Nanobody edits against an actinomycete DUF4326 domain-containing protein

One loop arginine stood out on this target, a DUF4326 domain-containing protein from Actinomycetes: the starting nanobody surrounded it with acidic CDR3 side chains. The neighbouring target tyrosine lay against CDR2, and other basic target residues met the rest of CDR3.

Target sequence: MAQRVKVEGDRYHGHVPEGATYVGRAAPGLKASPYNSPHSVGGKGCRTCGGRVHERSEVIELYRAHLREHPELVERARQELAGQDLACWCKPDQECHADVLLAVVAGQEP

Starting binder: QWQLVESGGGLVQAGGSLRLSCTASGFTFSTYDMGWYRQTAGNEREWVAAILSDGSTVYADSVKGRFTISRDNAKNTVYLQMNSLKPEDTAVYYCAAETEEPSDDDDDDEYWGQGTPVTVSS

Here is the predicted structure of the unmutated complex.
């Protein structure tokens, strides 16, 4: 069963575990994934939403909406990410966009 | 209020040198890792070099041996000495102050300057 995994190492030495596909933002040594989230939590505010400050559940729902607005991206994800672990920088104890992607690739509607 | 201001960019011939500076205010400079990034039109921002709060340095392979990053905590300034410049080094260069832990969905882990353009002519 495909799982979310964390990128190994620090910011400047990130290593995607063998067999996983990176789904995060651009970072040193890592190209931005077409599946990265355009939305963010944090006190600086979400740039995509004009600086609005989001709770985490809100960012997750915005990512679902993003996928609903882009059925071609969902189709691509189901073809490319099937059976693959998904790597990101997000903390393991918090839900993130990679959890949504895993469910959608497994056949759930976003 | 945090602020990062880059300077030192410009037009230079291939094989030449430039020194970029980035001065920070509004936060405790000495506790942050400092990085340089660059971006060409239509492309994602590319990491170039970093100097950690402990003074250790790390470089992207494309610039190793040509670029040197340094910091002066008393002046809240990070520097990028760029030697043996090539046309492919042409970009807008951005300074960043970063925490150790990156995030894919939280923007509070980094602060950015507005950039300084560098053009390397052939």
């Amino acid at each position: 069963m495909a799982q979310r995994v964390k990128v190994e190492g620090d910011r400047y030495h990130g290593h995607v575990p063998e067999g996983a596909t990176y789904v995060g933002r651009a970072a040193p040594g890592l190209k931005a994934s077409p599946y990265n989230s355009p939305h963010s939590v944090g006190g600086k505010g979400c740039r995509t939403c004009g600086g609005r400050v989001h709770e985490r559940s809100e960012v997750i729902e915005l990512y679902r909406a993003h996928l609903r607005e882009h059925p071609e991206l969902v189709e691509r994800a189901r073809q490319e990410l099937a059976g693959q672990d998904l790597a990101c920088w997000c903390k393991p104890d918090q839900e993130c966009h990679a959890d949504v992607l895993l469910a959608v690739v497994a056949g759930q509607e976003p | 209020q945090w602020q990062l201001v880059e300077s030192g960019g410009g037009l230079v011939q291939a094989g030449g040198s430039l020194r970029l500076s980035c001065t920070a205010s509004g936060f405790t400079f000495s506790t942050y890792d400092m990085g340089w990034y660059r971006q060409t039109a239509g492309n994602e921002r590319e990491w170039v070099a970093a100097i950690l709060s402990d003074g250790s340095t790390v470089y992207a392979d494309s610039v190793k041996g040509r670029f040197t990053i340094s910091r002066d905590n008393a002046k809240n300034t990070v520097y990028l000495q760029m030697n043996s410049l090539k046309p492919e080094d042409t970009a807008v260069y951005y300074c960043a102050a970063e925490t150790e832990e990156p995030s894919d969905d939280d923007d509070d882990d980094e602060y950015w300057g507005q950039g300084t353009p560098v053009t390397v002519s052939s």

Numbering runs sequentially along each chain, without an antibody scheme. However plausible, all structures and binding effects here were computed, not measured. Each mutant was compared with the template, the best design up to that point.

1. E101G+D105E+D107F was predicted to bind far more weakly. Binder Asp105 had formed a salt bridge with target Arg56, while Asp107 had engaged target Arg25 and Ser40. Phenylalanine could not reproduce those polar side-chain bonds, a possible cause, but the mutant gave no reliable bound model.

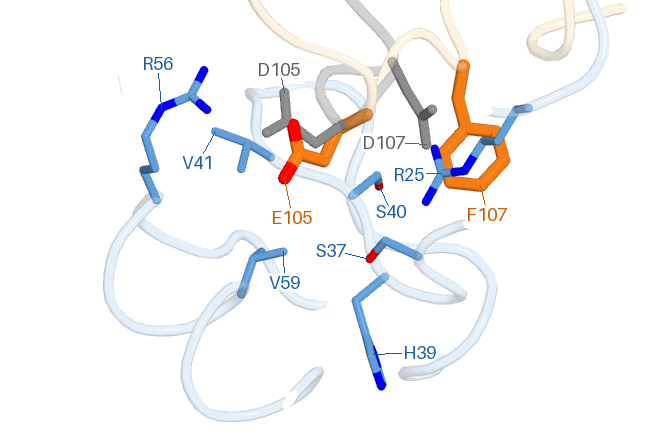
D107F and D105E near target Arg25, Ser40 and Arg56, with old side chains gray, new ones orange and target residues blue. Only one of the repeated predictions is pictured each time, with dashes for its possible hydrogen bonds; the text goes by what most predictions agree on, which may be fewer bonds.

2. A50I+P102Y+D107Q+D109W was predicted to impair binding severely. It removed salt bridges to target Arg25 and Arg11, and added bulk where binder Ala50 had met target Tyr12 and binder Pro102 had met target Arg11 and Trp89. With its placement uncertain, lost charge and crowding could not be told apart.

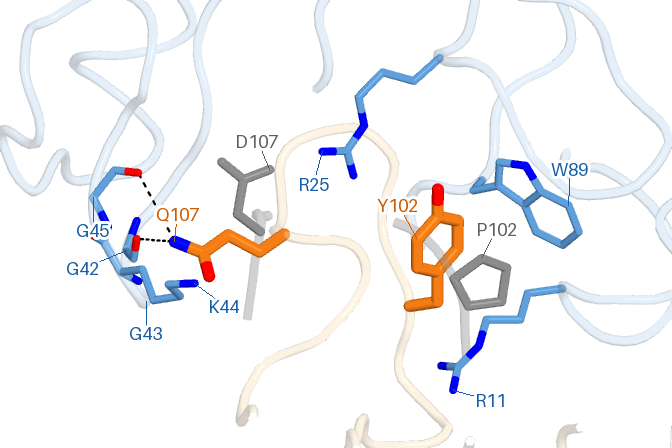
D107Q and P102Y near target Arg11, Arg25 and Trp89.

3. D109R alone made predicted binding much weaker. Binder Asp109 had paired with target Arg11. No dependable complex emerged, but a long cation beside that arginine was probably repelled or poorly accommodated.

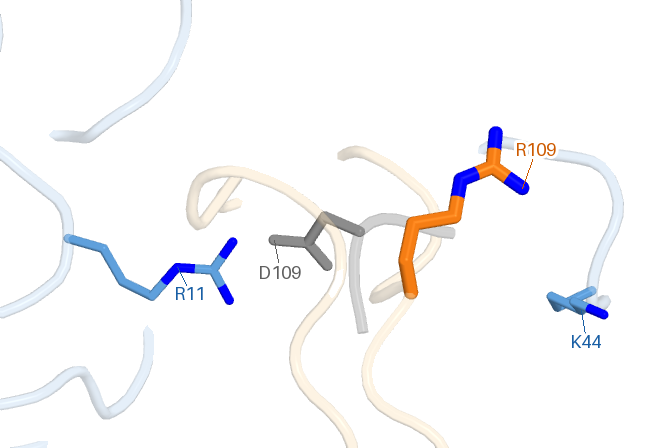
D109R beside target Arg11 and Lys44.

4. For A50S+P102A+S103A+Y111H, much weaker binding was predicted. Binder Ala50 had rested on target Tyr12, Pro102 on target Arg11 and Trp89, and Tyr111 on target Lys44, while Ser103 had only grazed the surface. Reduced nonpolar contact might have been responsible, though the mutant could not be placed with confidence.

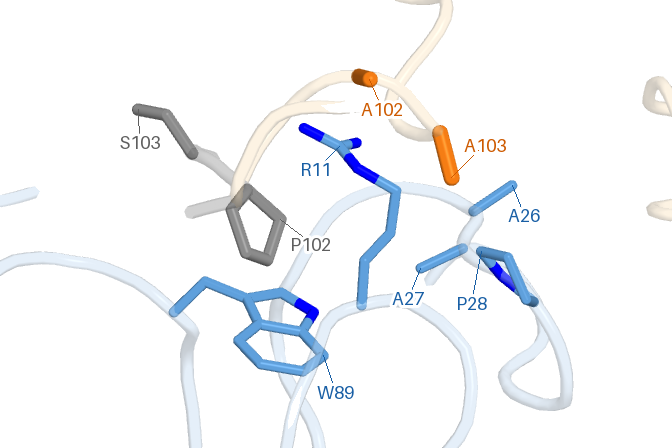
S103A and P102A, laid onto the template's pose, near target Arg11, Pro28 and Trp89.

5. D33P+P102I+D105F+D107E was predicted to bind more tightly and became the template. Binder Phe105 exchanged the salt bridge to target Arg56 for broad packing in a pocket including Val41, Arg56, Val59, Ile60 and His97. Binder Ile102 added contact with target Arg25, and Pro33 settled against target Tyr12. These nonpolar gains plausibly outweighed the loss of binder position 107's salt bridge to target Arg25, though no edit was isolated.

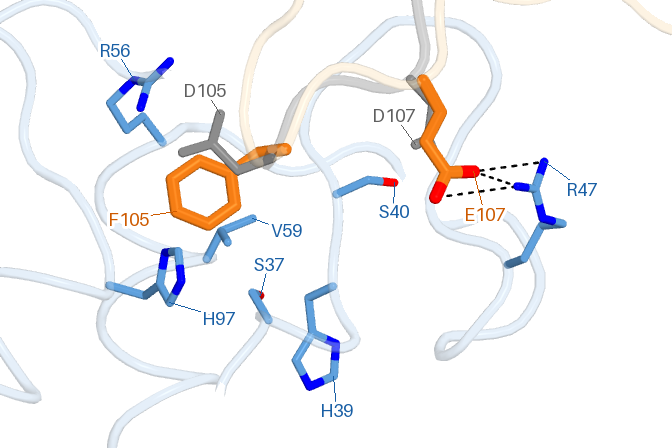
D105F and D107E near target Ser40, Arg56, Val59 and His97.

6. L52W+T99Y+I102F+D109K was predicted to impair binding greatly. Large rings replaced binder residues that had touched target Tyr12, Arg11 and Trp89, and lysine replaced an aspartate bridging target Arg11 and Arg25. The charge reversal echoed D109R, but without a trustworthy structure, crowding remained possible too.

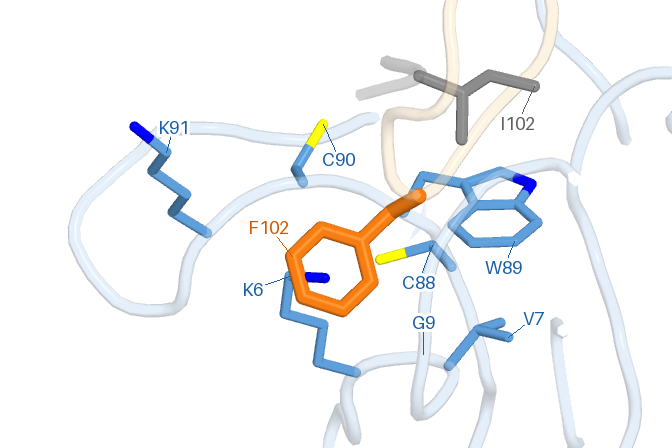
I102F, laid onto the template's pose, near target Val7, Cys88 and Trp89.

7. S103N was predicted to improve binding and was kept. Binder residue 103 retained its backbone hydrogen bond to target Arg25, so its own contacts did not explain the gain. The effect may have been indirect: binder Glu107 gained a salt bridge to target Arg25 and binder Trp47 regained target Tyr12, although binder Asp109 lost its bridge to target Arg11.

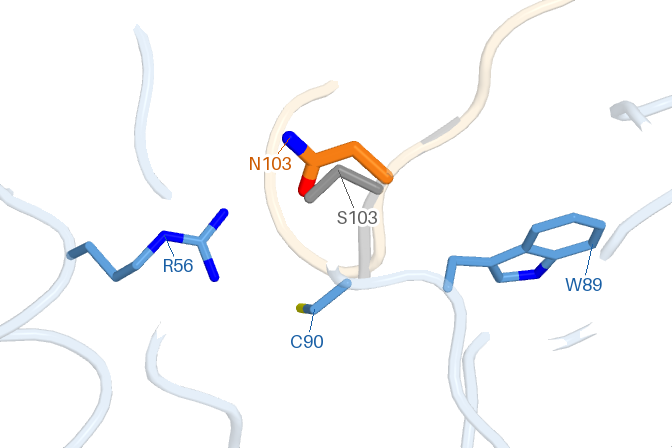
S103N beside target Arg56, Trp89 and Cys90.

8. With V58Y+E100G+F105Y, predicted binding was far weaker. Binder Tyr105 hydrogen-bonded to the backbone of target His97 but stopped packing against Val41 and Ile60, suggesting that its hydroxyl shifted the ring. Binder Gly100 gave up contact with target Asp10 and Tyr12 and may have loosened CDR3. Binder Tyr58 reached target His13, evidently without compensating.

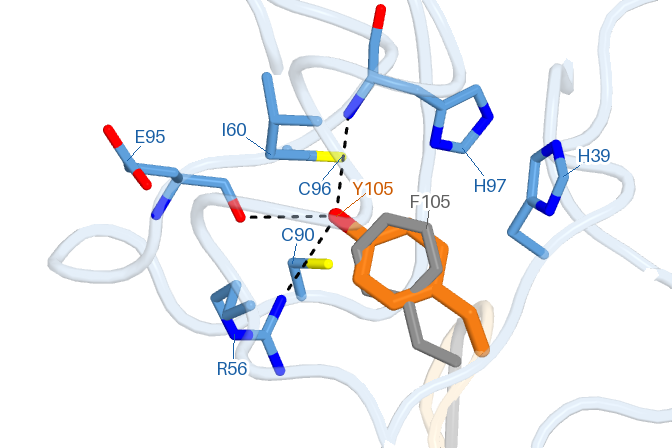
F105Y among target Arg56, Ile60 and His97.

9. V58N+N103S+E110Y was predicted to bind much more weakly. Binder Tyr110 still touched target Arg11 and Arg25, but its neutral ring could not keep glutamate's salt bridges. Binder Asn58 nearly lost contact with target Tyr12, and the favorable S103N edit was undone. Any of these could have contributed.

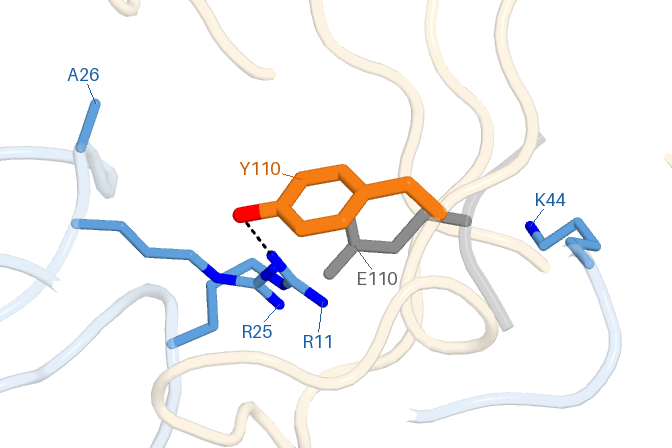
E110Y beside target Arg11, Arg25 and Lys44.

10. V58I+I102P+F105L sharply impaired predicted binding. Binder Ile58 stayed on target Tyr12, but Pro102 lost target Arg25, and Leu105 covered less of the pocket, packing only against target Arg56, Val59 and His97. Reduced packing at both CDR3 positions together was a possible cause, with neither edit tested alone.

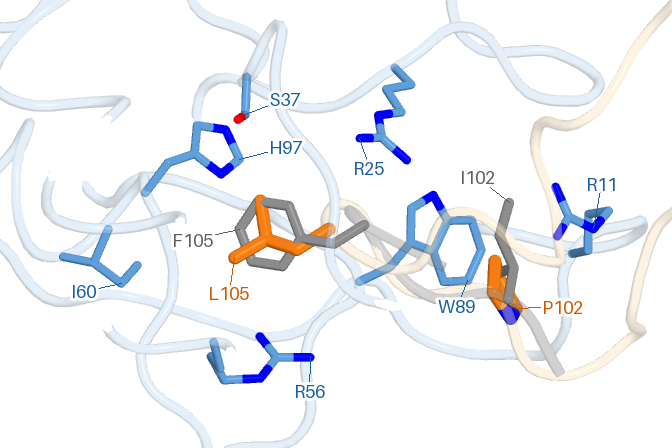
F105L and I102P near target Arg11, Arg25, Arg56 and Trp89.

11. E107D was predicted to bind more weakly. Binder Asp107 kept the backbone hydrogen bond to target Lys44 but lost the salt bridge to target Arg25. Glutamate's extra reach apparently mattered in this version of the loop, although aspartate had made that bridge in the starting design.

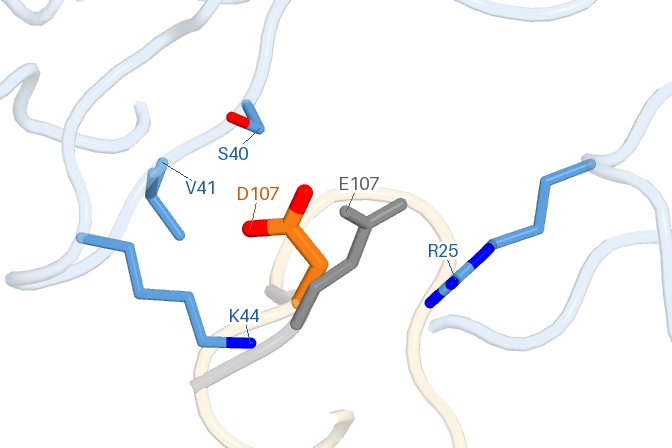
E107D near target Arg25, Ser40 and Lys44.

12. Tighter binding was predicted for T31D+V58L+F105L, which became the template. Binder Leu58 lay against target Tyr12, as valine had, and Asp31 made no lasting contact. Binder Leu105 kept the backbone bond with target Val41 and touched target Arg56, Val59 and Cys90, a smaller footprint than phenylalanine's. A close approach between binder Glu100 and the like-charged target Asp10 disappeared, but the contacts did not clearly explain the gain.

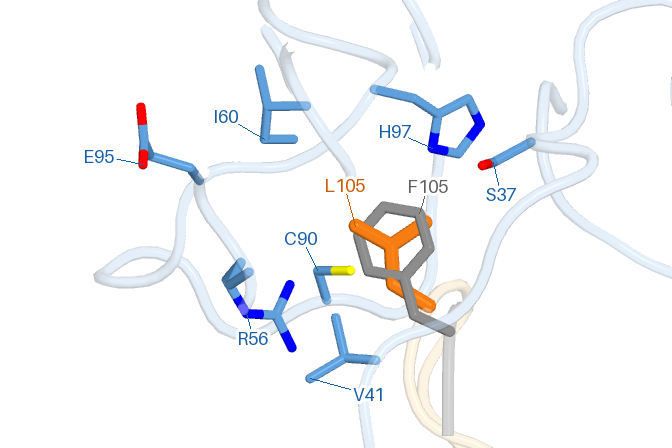
F105L among target Val41, Arg56, Cys90 and His97.

13. E100L+L105D+E107D was predicted to bind far more weakly. Binder Asp105 hydrogen-bonded to target His97 but left Arg56 and Val59, and binder Asp107 lacked glutamate's salt bridges to target Arg25 and Arg47. Binder Leu100 preserved its predecessor's contacts. Putting a carboxylate in the partly nonpolar pocket was a plausible cost.

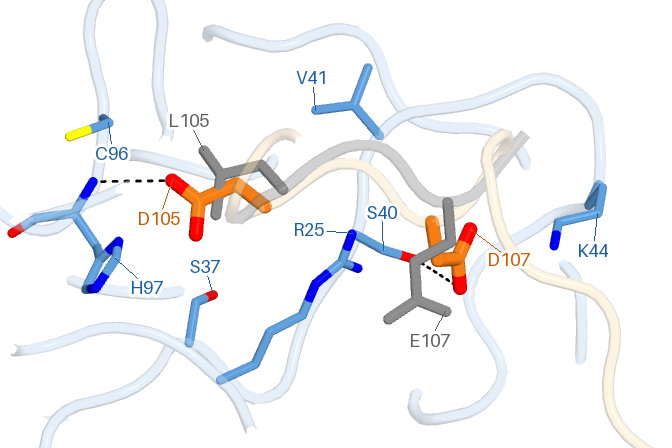
L105D and E107D near target Arg25, Ser40 and His97.

14. S56G+E100L+E107D+D109N was predicted to improve binding and was carried forward. Binder Asp107 traded salt bridges for hydrogen bonds to the backbone of target Val41, Gly43 and Lys44, a loop arrangement well suited to a short carboxylate. Binder Asn109 gained a backbone bond to target Arg11, Leu100 stayed against target Asp10 and Tyr12, and Gly56 made no steady contact. Mutant 13 had shared E100L+E107D, so the difference lay in keeping Leu105, adding S56G+D109N, or both.

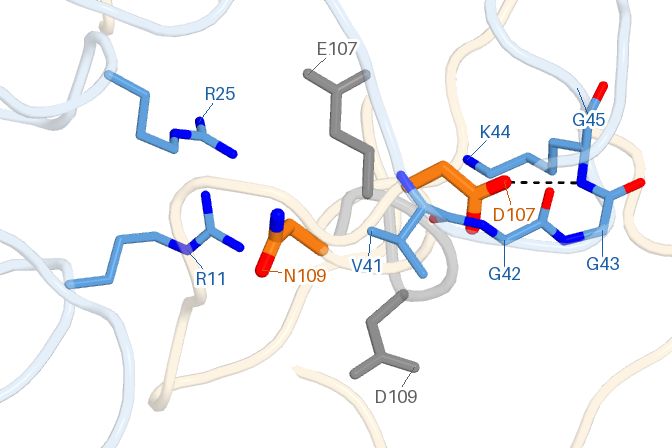
E107D and D109N near target Arg11, Val41, Gly43 and Lys44.

15. I102M+N103I+N109Q brought a large loss of predicted binding. Binder Asn103 had by then formed hydrogen bonds to target Arg56 and Gln94, which isoleucine's side chain could not make. That seemed the likeliest cost, since binder Met102 widened its contacts and Gln109 kept the backbone bond to target Arg11, but the edits were not separated.

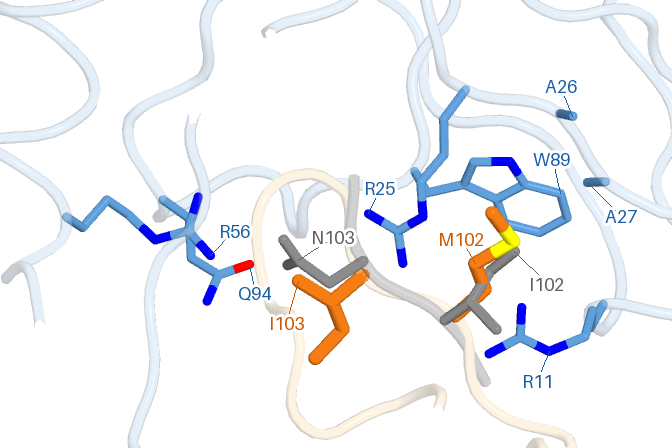
N103I and I102M near target Arg25, Arg56, Trp89 and Gln94.

16. L105F was predicted to impair binding. Binder Phe105 touched more of the pocket, including target Ile60, Cys96 and His97. Elsewhere, however, binder Trp47 and Glu98 lost their packing against target Tyr12, and binder Leu58 left target His13. In this template, the larger ring may have shifted the nanobody at that patch's expense.

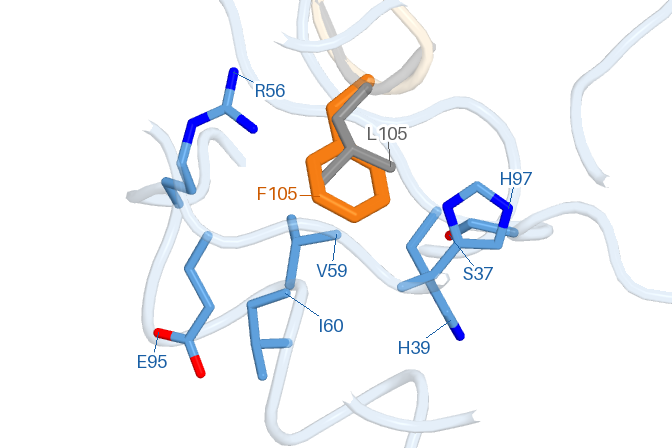
L105F among target Arg56, Val59, Ile60 and His97.

Mutant 14 was the best overall, predicted to bind far more tightly than the start. It carried T31D+D33P+S56G+V58L+E100L+P102I+S103N+D105L+D109N, with binder position 107 back at aspartate.

Final binder: QWQLVESGGGLVQAGGSLRLSCTASGFTFSDYPMGWYRQTAGNEREWVAAILSDGGTLYADSVKGRFTISRDNAKNTVYLQMNSLKPEDTAVYYCAAETLEINDLDDDNEYWGQGTPVTVSS

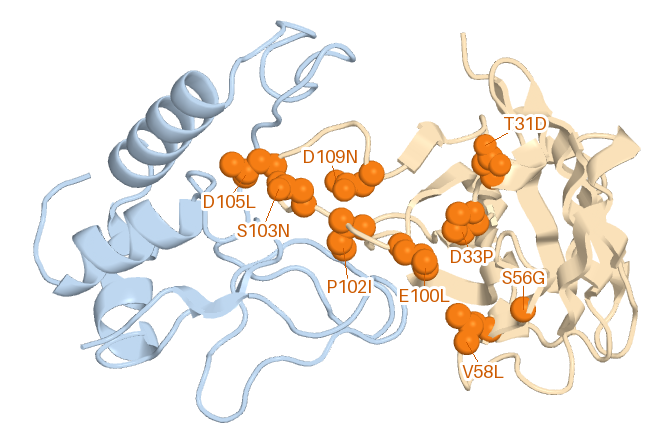
The final complex, with the target pale blue, the binder pale orange and side chains that differ from the start as orange spheres.

The predictions favored a binder that covered target Tyr12 with nonpolar side chains (Trp47, Ala50, Leu52, Leu58 and Leu100) and hydrogen-bonded to it through Glu98. They also favored well-placed binder acids: Glu110 against target Arg11 and Arg25, Asp106 against target Arg56, and Asp104 and Asp107 against the target backbone. Between these, the preferred binder had Ile102 on target Arg11 and Trp89, a polar Asn103, and a hydrophobic residue 105 beside target Arg56 and Val59. The choice of leucine or phenylalanine at 105, like that of aspartate or glutamate at 107, depended on the surrounding sequence, and more contact did not always mean tighter predicted binding.

The predictions argued most clearly against a positive charge at binder position 109. On the weaker evidence of combined edits, they also disfavored removing the acid at binder positions 107 or 110, an aromatic ring at 102, a nonpolar residue at 103, and an acid or tyrosine at 105.